The target is a LysR family transcriptional regulator from Bacillaceae, possibly a single domain of it: MNFDQMEHIVTVANEKSITKAADKLYISTSGLSQSITQLEMELGIKIFNRSKKNITPTFEGEIVISTASTILKNINEMNNKLSYYKNDNELHLKIYIAPTFFYPLQEFMVKFHLEKKKSNF

The starting binder is a nanobody, numbered sequentially along its chain: QVQLAETGGGLVQPGGARTLSCAASESILSMDYLGWYRQAPGKPRELVAEIKRDGTLEYGDSLKGRFTISRDNAANTVNLQMNNLAPEDTALYYCNADYFTLAEDLEYWGQGTQVTVSS

A model of the two together, with the target as the first chain:
Amino acid sequence: MNFDQMEHIVTVANEKSITKAADKLYISTSGLSQSITQLEMELGIKIFNRSKKNITPTFEGEIVISTASTILKNINEMNNKLSYYKNDNELHLKIYIAPTFFYPLQEFMVKFHLEKKKSNF
Amino acid sequence: QVQLAETGGGLVQPGGARTLSCAASESILSMDYLGWYRQAPGKPRELVAEIKRDGTLEYGDSLKGRFTISRDNAANTVNLQMNNLAPEDTALYYCNADYFTLAEDLEYWGQGTQVTVSS
């Protein structure tokens, strides 16, 4: 199982529509269906029930979808933490190159406070 | 692509028995339908037996009791036990697996194995 397949099954579960999920993922409906089919055959289970009205997870599918959602959430949290450390390093570099005069120091502390507010978002 | 390979065909005496086996290249656990069909010369292909995902069995007309379908999940095979064979059972026997995707129905067929019941 790979991260694309995790994103595919989670997106289909959220949208409850292969057409809407395929549009959101910028792939064809046949491509999305084939991706899910390959995963189902690999796992030896069916993740979704086919229905005229709705796409619904199977019992086994809920386990796979829930696990995939948690993995994707953890990856996003990791990326957010790495982005925070990068931004914090940029703030430290700005502080390091600031002037050292004591009257400009008050003005520097105001600039530092304003720039820190900006970079936190 | 699922590939299906039948074995167990050949010549058999009237009243005899034979077991056909179908090996799959992919897991049979995901399949919606697993089954055996047969085709005698000049006749249409007909259902012999099938297993649905929920374990429900279906047999062709008048074949229940003589023929038994089963699956072996460990061996990844679907098997057909045929008893009390008659010349009318002479046919090419095909393994079949059906899978219903979100977008389309997929059908997989073997090459077939010949069963010949001597007269």
């Amino acid at each position: 199982m790979n991260f694309d397949q995790m994103e595919h099954i989670v997106t289909v579960a959220n949208e409850k529509s292969i057409t809407k999920a395929a549009d959101k993922l910028y792939i064809s409906t046949s491509g999305l269906s084939q991706s899910i089919t390959q995963l189902e055959m690999e796992l030896g289970i069916k993740i979704f029930n086919r229905s005229k009205k709705n796409i619904t997870p199977t019992f086994e599918g809920e386990i796979v979808i829930s696990t995939a959602s948690t993995i994707l959430k953890n990856i996003n949290e990791m990326n957010n933490k790495l982005s925070y450390y990068k931004n914090d390093n940029e703030l430290h570099l700005k502080i390091y190159i600031a002037p050292t005069f004591f009257y400009p120091l008050q003005e520097f502390m105001v600039k530092f406070h304003l720039e820190k507010k900006k970079s936190n978002f | 692509q699922v590939q299906l390979a039948e074995t167990g065909g050949g010549l058999v005496q009237p009243g005899g028995a034979r077991t056909l086996s179908c090996a799959a290249s992919e897991s049979i656990l995901s399949m919606d339908y697993l089954g055996w069909y047969r085709q005698a010369p000049g006749k249409p292909r007909e259902l012999v037996a099938e297993i649905k995902r929920d374990g429900t069995l279906e047999y062709g007309d008048s074949l229940k009791g003589r023929f038994t379908i089963s699956r072996d999940n460990a061996a990844n095979t679907v098997n057909l036990q045929m008893n009390n064979l008659a010349p009318e059972d002479t046919a090419l026997y095909y393994c079949n697996a059906d899978y219903f995707t979100l977008a389309e129905d997929l059908e997989y067929w073997g090459q077939g194995t010949q069963v010949t019941v001597s007269s």

The site on the target includes helical residues (Val12, Ile18, Thr29, Ser33, Ile36, Thr37, Glu40, Met41, Glu60), strand residues (Phe48, Asn49, Arg50, Ile55) and loop residues (Gly44, Ile45, Lys46, Thr58). All structures and binding effects here come from computation, not measurement. Each variant is built on and compared with the running best, initially the starting nanobody, which has no reliably modelled position on the target.

## Variant 1: position 104

CDR3 receives aspartate in place of Glu104, whose contacts are unknown. The substitution is predicted to be harmful and is dropped. The shorter acid leaves the binder's placement uncertain, so no contact explains the result.

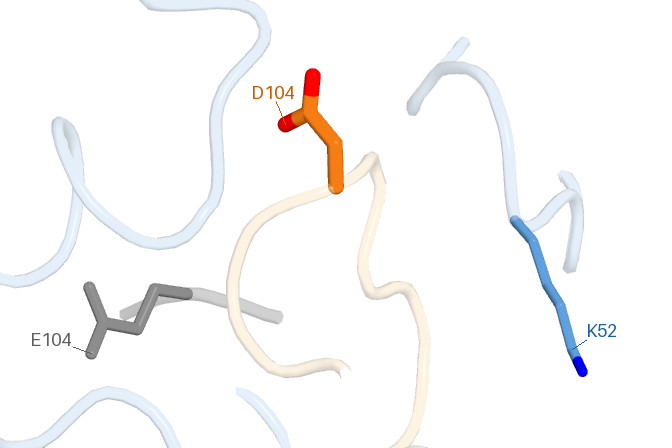
Aspartate in place of Glu104 near target Lys52, with the old binder laid onto the new pose; the old side chain is gray, the new one orange and target residues blue. Dashes in these pictures mark polar contacts in a single prediction; the description keeps to bonds found in a majority of the models.

## Variant 2: positions 101 and 108

This variant has serine in place of Thr101 and arginine in place of Tyr108, two CDR3 residues without established partners. Predicted binding is reduced, and neither is kept. The complex remains too ill-defined to suggest why.

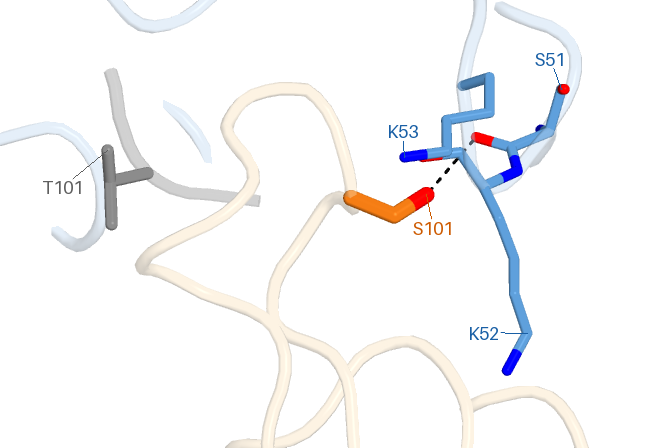
Serine in place of Thr101 near target Ser51, Lys52 and Lys53, with the old binder laid onto the new pose.

## Variant 3: position 100

Leucine goes in place of Phe100 in CDR3, again with no dependable contacts to start from. It is predicted to impair binding and is discarded. The binder still finds no settled position.

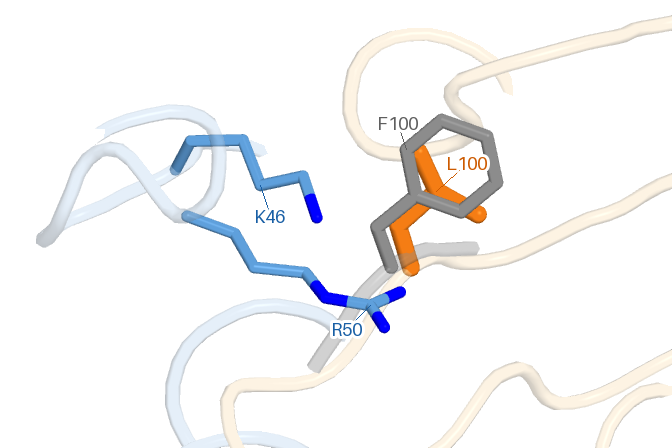
Leucine in place of Phe100, with target Lys46 and Arg50.

## Variant 4: position 29

CDR1 takes isoleucine in place of Leu29, whose partners are likewise unknown. This is predicted to destabilize the complex, so leucine stays. The model is too uncertain to offer a reason.

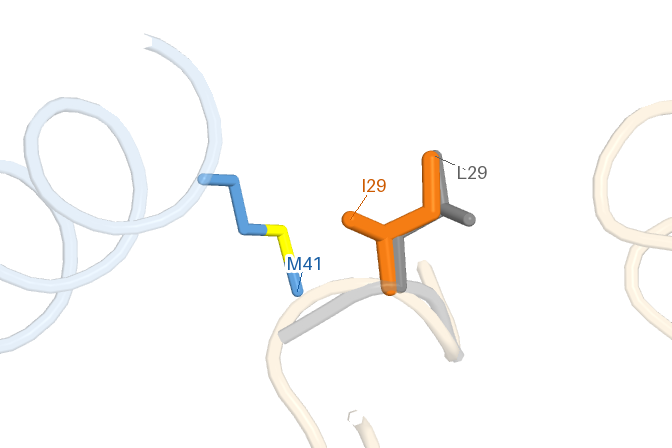
Isoleucine in place of Leu29 near target Met41, with the old binder laid onto the new pose.

## Variant 5: positions 30 and 31

CDR1 gets valine in place of Ser30 and phenylalanine in place of Met31, neither of which has known contacts. Predicted binding is greatly improved, and this becomes the running best.

The binder now docks in a defined way. Val30 lies against target Met41, Gly44 and Ile45, a largely nonpolar patch that plausibly suits a small hydrophobic side chain. Phe31 makes no lasting contact but could shape the loop, so the credit belongs to the pair.

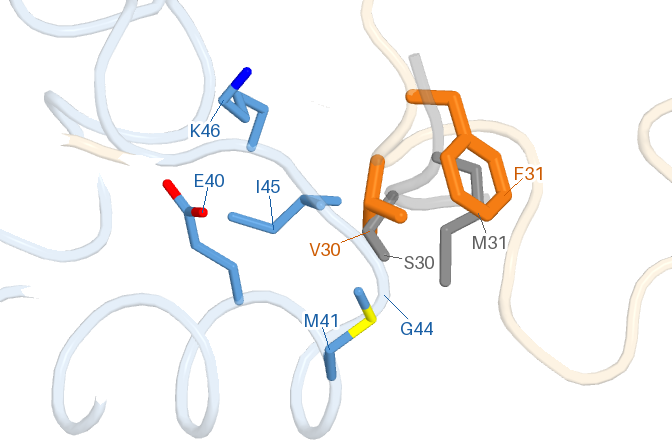
Valine in place of Ser30 and phenylalanine in place of Met31, with target Glu40, Met41, Gly44, Ile45 and Lys46.

## Variant 6: position 103

Valine goes in place of Ala103, a CDR3 residue whose backbone hydrogen-bonds to target Ser33. The substitution is predicted to be helpful and is carried forward.

Val103 rests against target Ile18, Thr29 and Ser33. Binder Thr101 loses its hydrogen bond to Ser33, but Tyr99 gains one to target Thr37, and the backbones of Leu102 and Glu104 bond to target Arg50. The added methyl groups may cover nonpolar surface and seat the whole loop better.

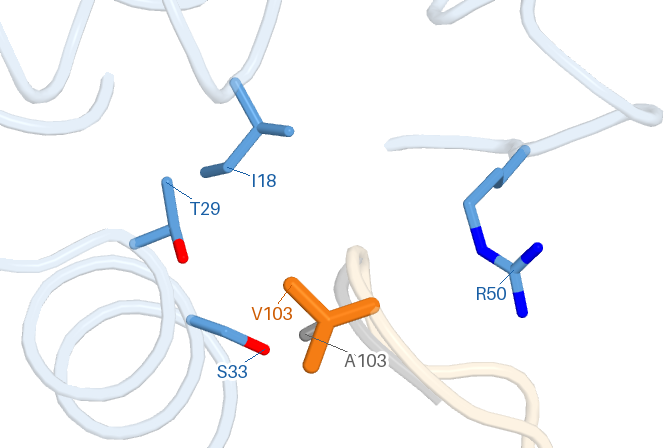
Valine in place of Ala103, with target Ile18, Thr29, Ser33 and Arg50.

## Variant 7: positions 53 and 100

Leucine appears in place of both Arg53 in CDR2 and Phe100 in CDR3. Arg53 leans on target Lys46 and forms a salt bridge with target Glu60, while Phe100 bonds to Lys46 through its backbone. The pair is predicted to impair binding and is dropped.

Both Lys46 contacts survive, but leucine cannot make the salt bridge. That loss may contribute, though leucine at 100 also fared worse alone in the starting nanobody.

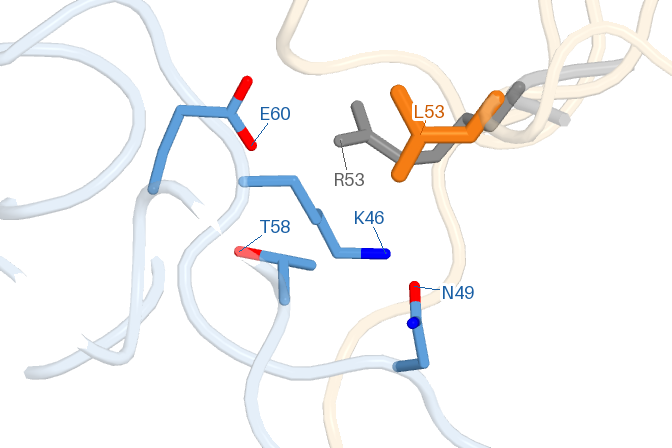
Leucine in place of Arg53, with target Lys46, Asn49, Thr58 and Glu60.

## Variant 8: positions 30 and 101

Here leucine stands in place of Val30, which touches target Met41, Gly44 and Ile45, and tryptophan in place of Thr101, whose backbone bonds to target Arg50. Predicted binding is sharply reduced, and neither is retained. The binder no longer docks reliably. Either larger side chain could crowd the interface.

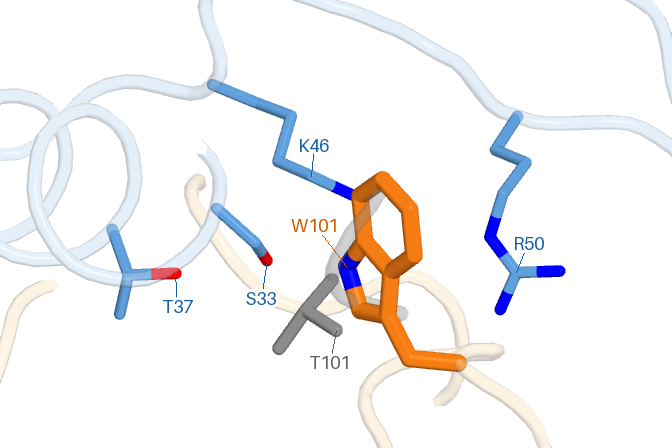
Tryptophan in place of Thr101, with the variant laid onto the earlier design's pose beside target Ser33, Thr37, Lys46 and Arg50.

## Variant 9: position 98

CDR3 receives leucine in place of Asp98, which has no persistent target contact. This is predicted to stabilize the complex and joins the running best. Leu98 also stays clear of the target, so contacts do not explain the gain. Removing a charge here might favor the loop's bound shape.

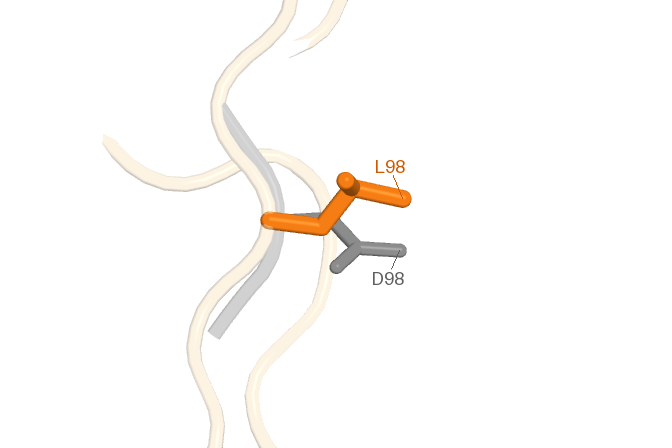
Leucine in place of Asp98, with no target residue close enough to draw.

## Variant 10: position 104

Aspartate goes in place of Glu104 again, now that this residue's backbone bonds to target Arg50. Predicted binding is essentially unchanged, and glutamate stays. Asp104 only grazes Arg50, suggesting that this particular hydrogen bond is dispensable.

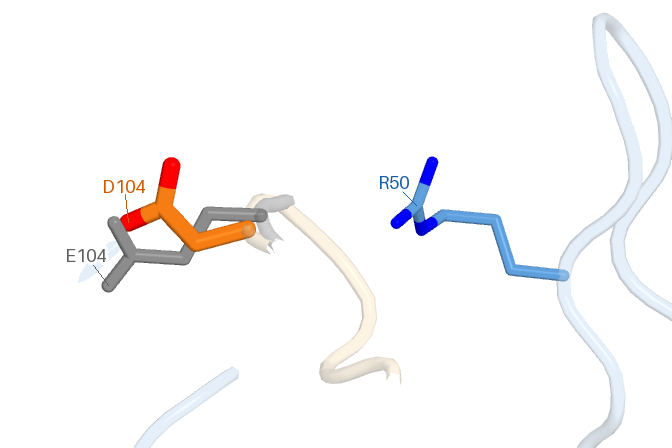
Aspartate in place of Glu104, with target Arg50.

## Variant 11: positions 101 and 102

This variant has isoleucine in place of both Thr101 and Leu102. Both original residues bond to target Arg50 through their backbones. Leu102 also bonds to target Ser33 and nestles among target Val12, Ile18, Ile36, Phe48 and Ile55. The pair is predicted to be very harmful and is discarded.

The defined docking is lost. Isoleucine branches closer to the backbone than leucine and may fit that pocket poorly, but the substitution at 101 could equally be responsible.

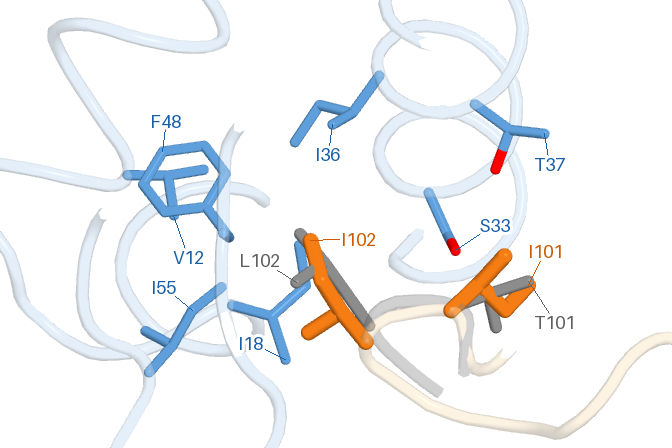
Isoleucine in place of Leu102 and Thr101, with target Val12, Ile18, Ser33, Ile36, Thr37, Phe48 and Ile55.

## Variant 12: position 33

CDR1 takes glutamate in place of Tyr33, which has no steady partner on the target. The substitution is predicted to be harmless, but brings no clear gain and is not kept. Glu33 also makes no lasting contact, which probably explains the tolerance, although binder Leu102 slips away from target Ile36.

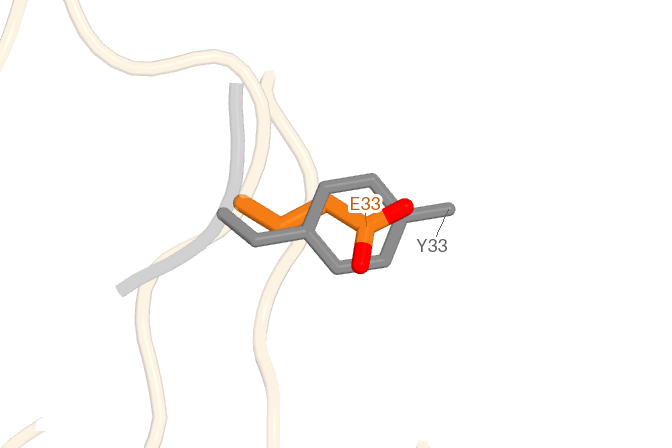
Glutamate in place of Tyr33, with no target residue close enough to draw.

## Variant 13: positions 99 and 103

CDR3 gets phenylalanine in place of Tyr99 and isoleucine in place of Val103. Tyr99 hydrogen-bonds to target Thr37 and Glu40 and lies against Thr37, Met41 and Lys46; Val103 now touches only target Ser33. Predicted binding is reduced, so the running best stands.

Phe99 keeps the packing but, lacking a hydroxyl, loses both hydrogen bonds. Ile103 reaches target Ile18, Ser30 and Ser33. The missing hydroxyl is a likely cause, though it is not tested alone.

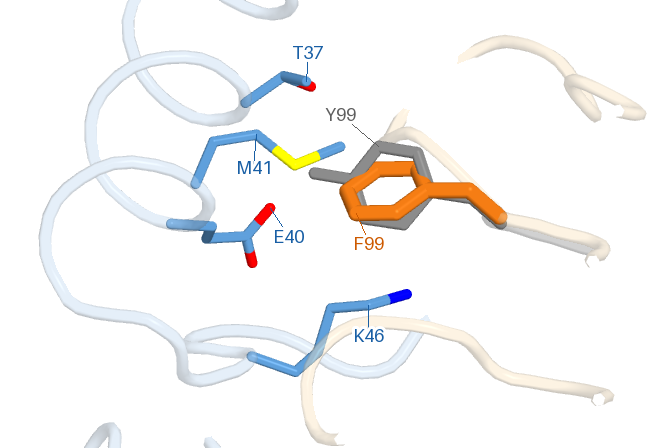
Phenylalanine in place of Tyr99, with target Thr37, Glu40, Met41 and Lys46.

## Variant 14: position 100

Aspartate goes in place of Phe100, whose backbone bonds to target Lys46. It is predicted to destabilize the complex severely and is dropped.

Asp100 keeps that bond and adds packing and a backbone bond with target Arg50, but the interface shifts. Binder Tyr99 trades its bond to target Thr37 for one to Arg50, binder Ser27 leaves target Gly44, and binder Val2 meets target Met41. Binder Arg53 ends up near the like charge of Lys46. Since leucine also fared worse at 100, the aromatic ring may help organize the loops.

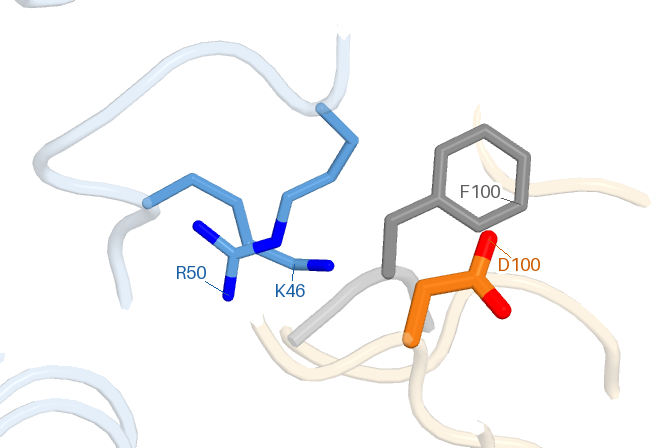
Aspartate in place of Phe100, with target Lys46 and Arg50.

## Variant 15: position 99

CDR3 receives arginine in place of Tyr99, which contacts target Thr37, Glu40, Met41 and Lys46. This is predicted to impair binding greatly, and tyrosine stays.

Arg99 forms a salt bridge with Glu40, bonds to the Thr37 backbone and touches Met41, while binder Asp32 packs against Lys46. However, the ring's packing on Thr37 and Lys46 is gone. Binder Leu102 loses target Ile36, and both Leu102 and Glu104 lose their backbone bonds to target Arg50. A flexible charged side chain apparently positions the loop less well than tyrosine.

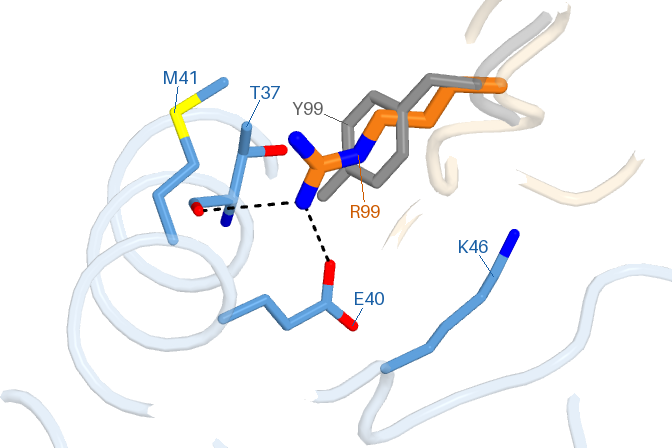
Arginine in place of Tyr99, with target Thr37, Glu40, Met41 and Lys46.

## Variant 16: position 102

Threonine goes in place of Leu102, which occupies the target's hydrophobic pocket and bonds to Ser33 and Arg50. Predicted binding is much reduced, and leucine is retained.

Thr102 still touches target Ile18, Ile36 and Ile55 and bonds to Ser33, but loses Val12, Phe48 and the Arg50 bond. It is probably too short and polar for the pocket and, like isoleucine, branches near the backbone.

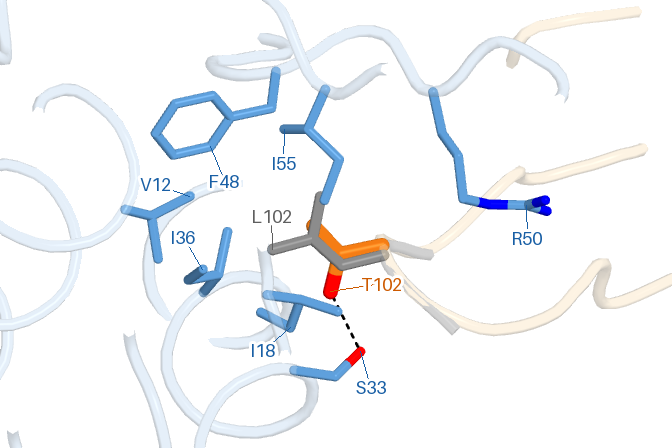
Threonine in place of Leu102, with target Val12, Ile18, Ser33, Ile36, Phe48, Arg50 and Ile55.

## The resulting design

The overall best is variant 9, which carries Val30, Phe31, Leu98 and Val103. It has a confidently modelled interface and far better predicted binding than the start.

Its sequence is: QVQLAETGGGLVQPGGARTLSCAASESILVFDYLGWYRQAPGKPRELVAEIKRDGTLEYGDSLKGRFTISRDNAANTVNLQMNNLAPEDTALYYCNALYFTLVEDLEYWGQGTQVTVSS

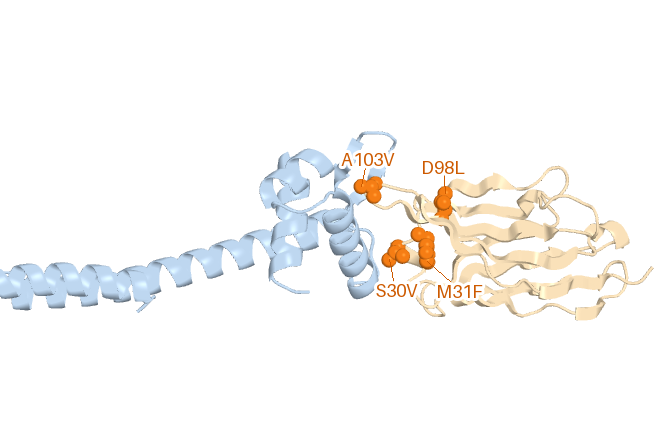
The whole final complex, with the target pale blue, the binder pale orange and side chains that differ from the start as orange spheres.

## What this target wants

The predictions favor an interface centered on CDR3. Leucine at 102 fills the pocket of target Val12, Ile18, Ile36, Phe48 and Ile55. Tyrosine at 99 supplies both a ring for packing and a hydroxyl for target Thr37 and Glu40. Valine suits 103 better than alanine. Backbone bonds run from binder Phe100 to target Lys46, and from Thr101, Leu102 and Glu104 to target Arg50.

In CDR1, the favored pair is Val30 and Phe31, with the small hydrophobic valine on target Met41, Gly44 and Ile45, beside contacts from binder Glu26 and Ser27. Binder Asp32 and Asp105 form salt bridges with target Lys46 and Arg50, respectively. Away from the contacts, leucine is preferred to aspartate at 98.

The predictions argue against a small polar residue at 102, arginine at 99, and replacing Phe100 with aspartate or leucine. Bulkier residues at 30 and 101 are suspect too, though they were tried only in combinations. Even a new salt bridge may not compensate for disturbing the packing and backbone bonds of CDR3.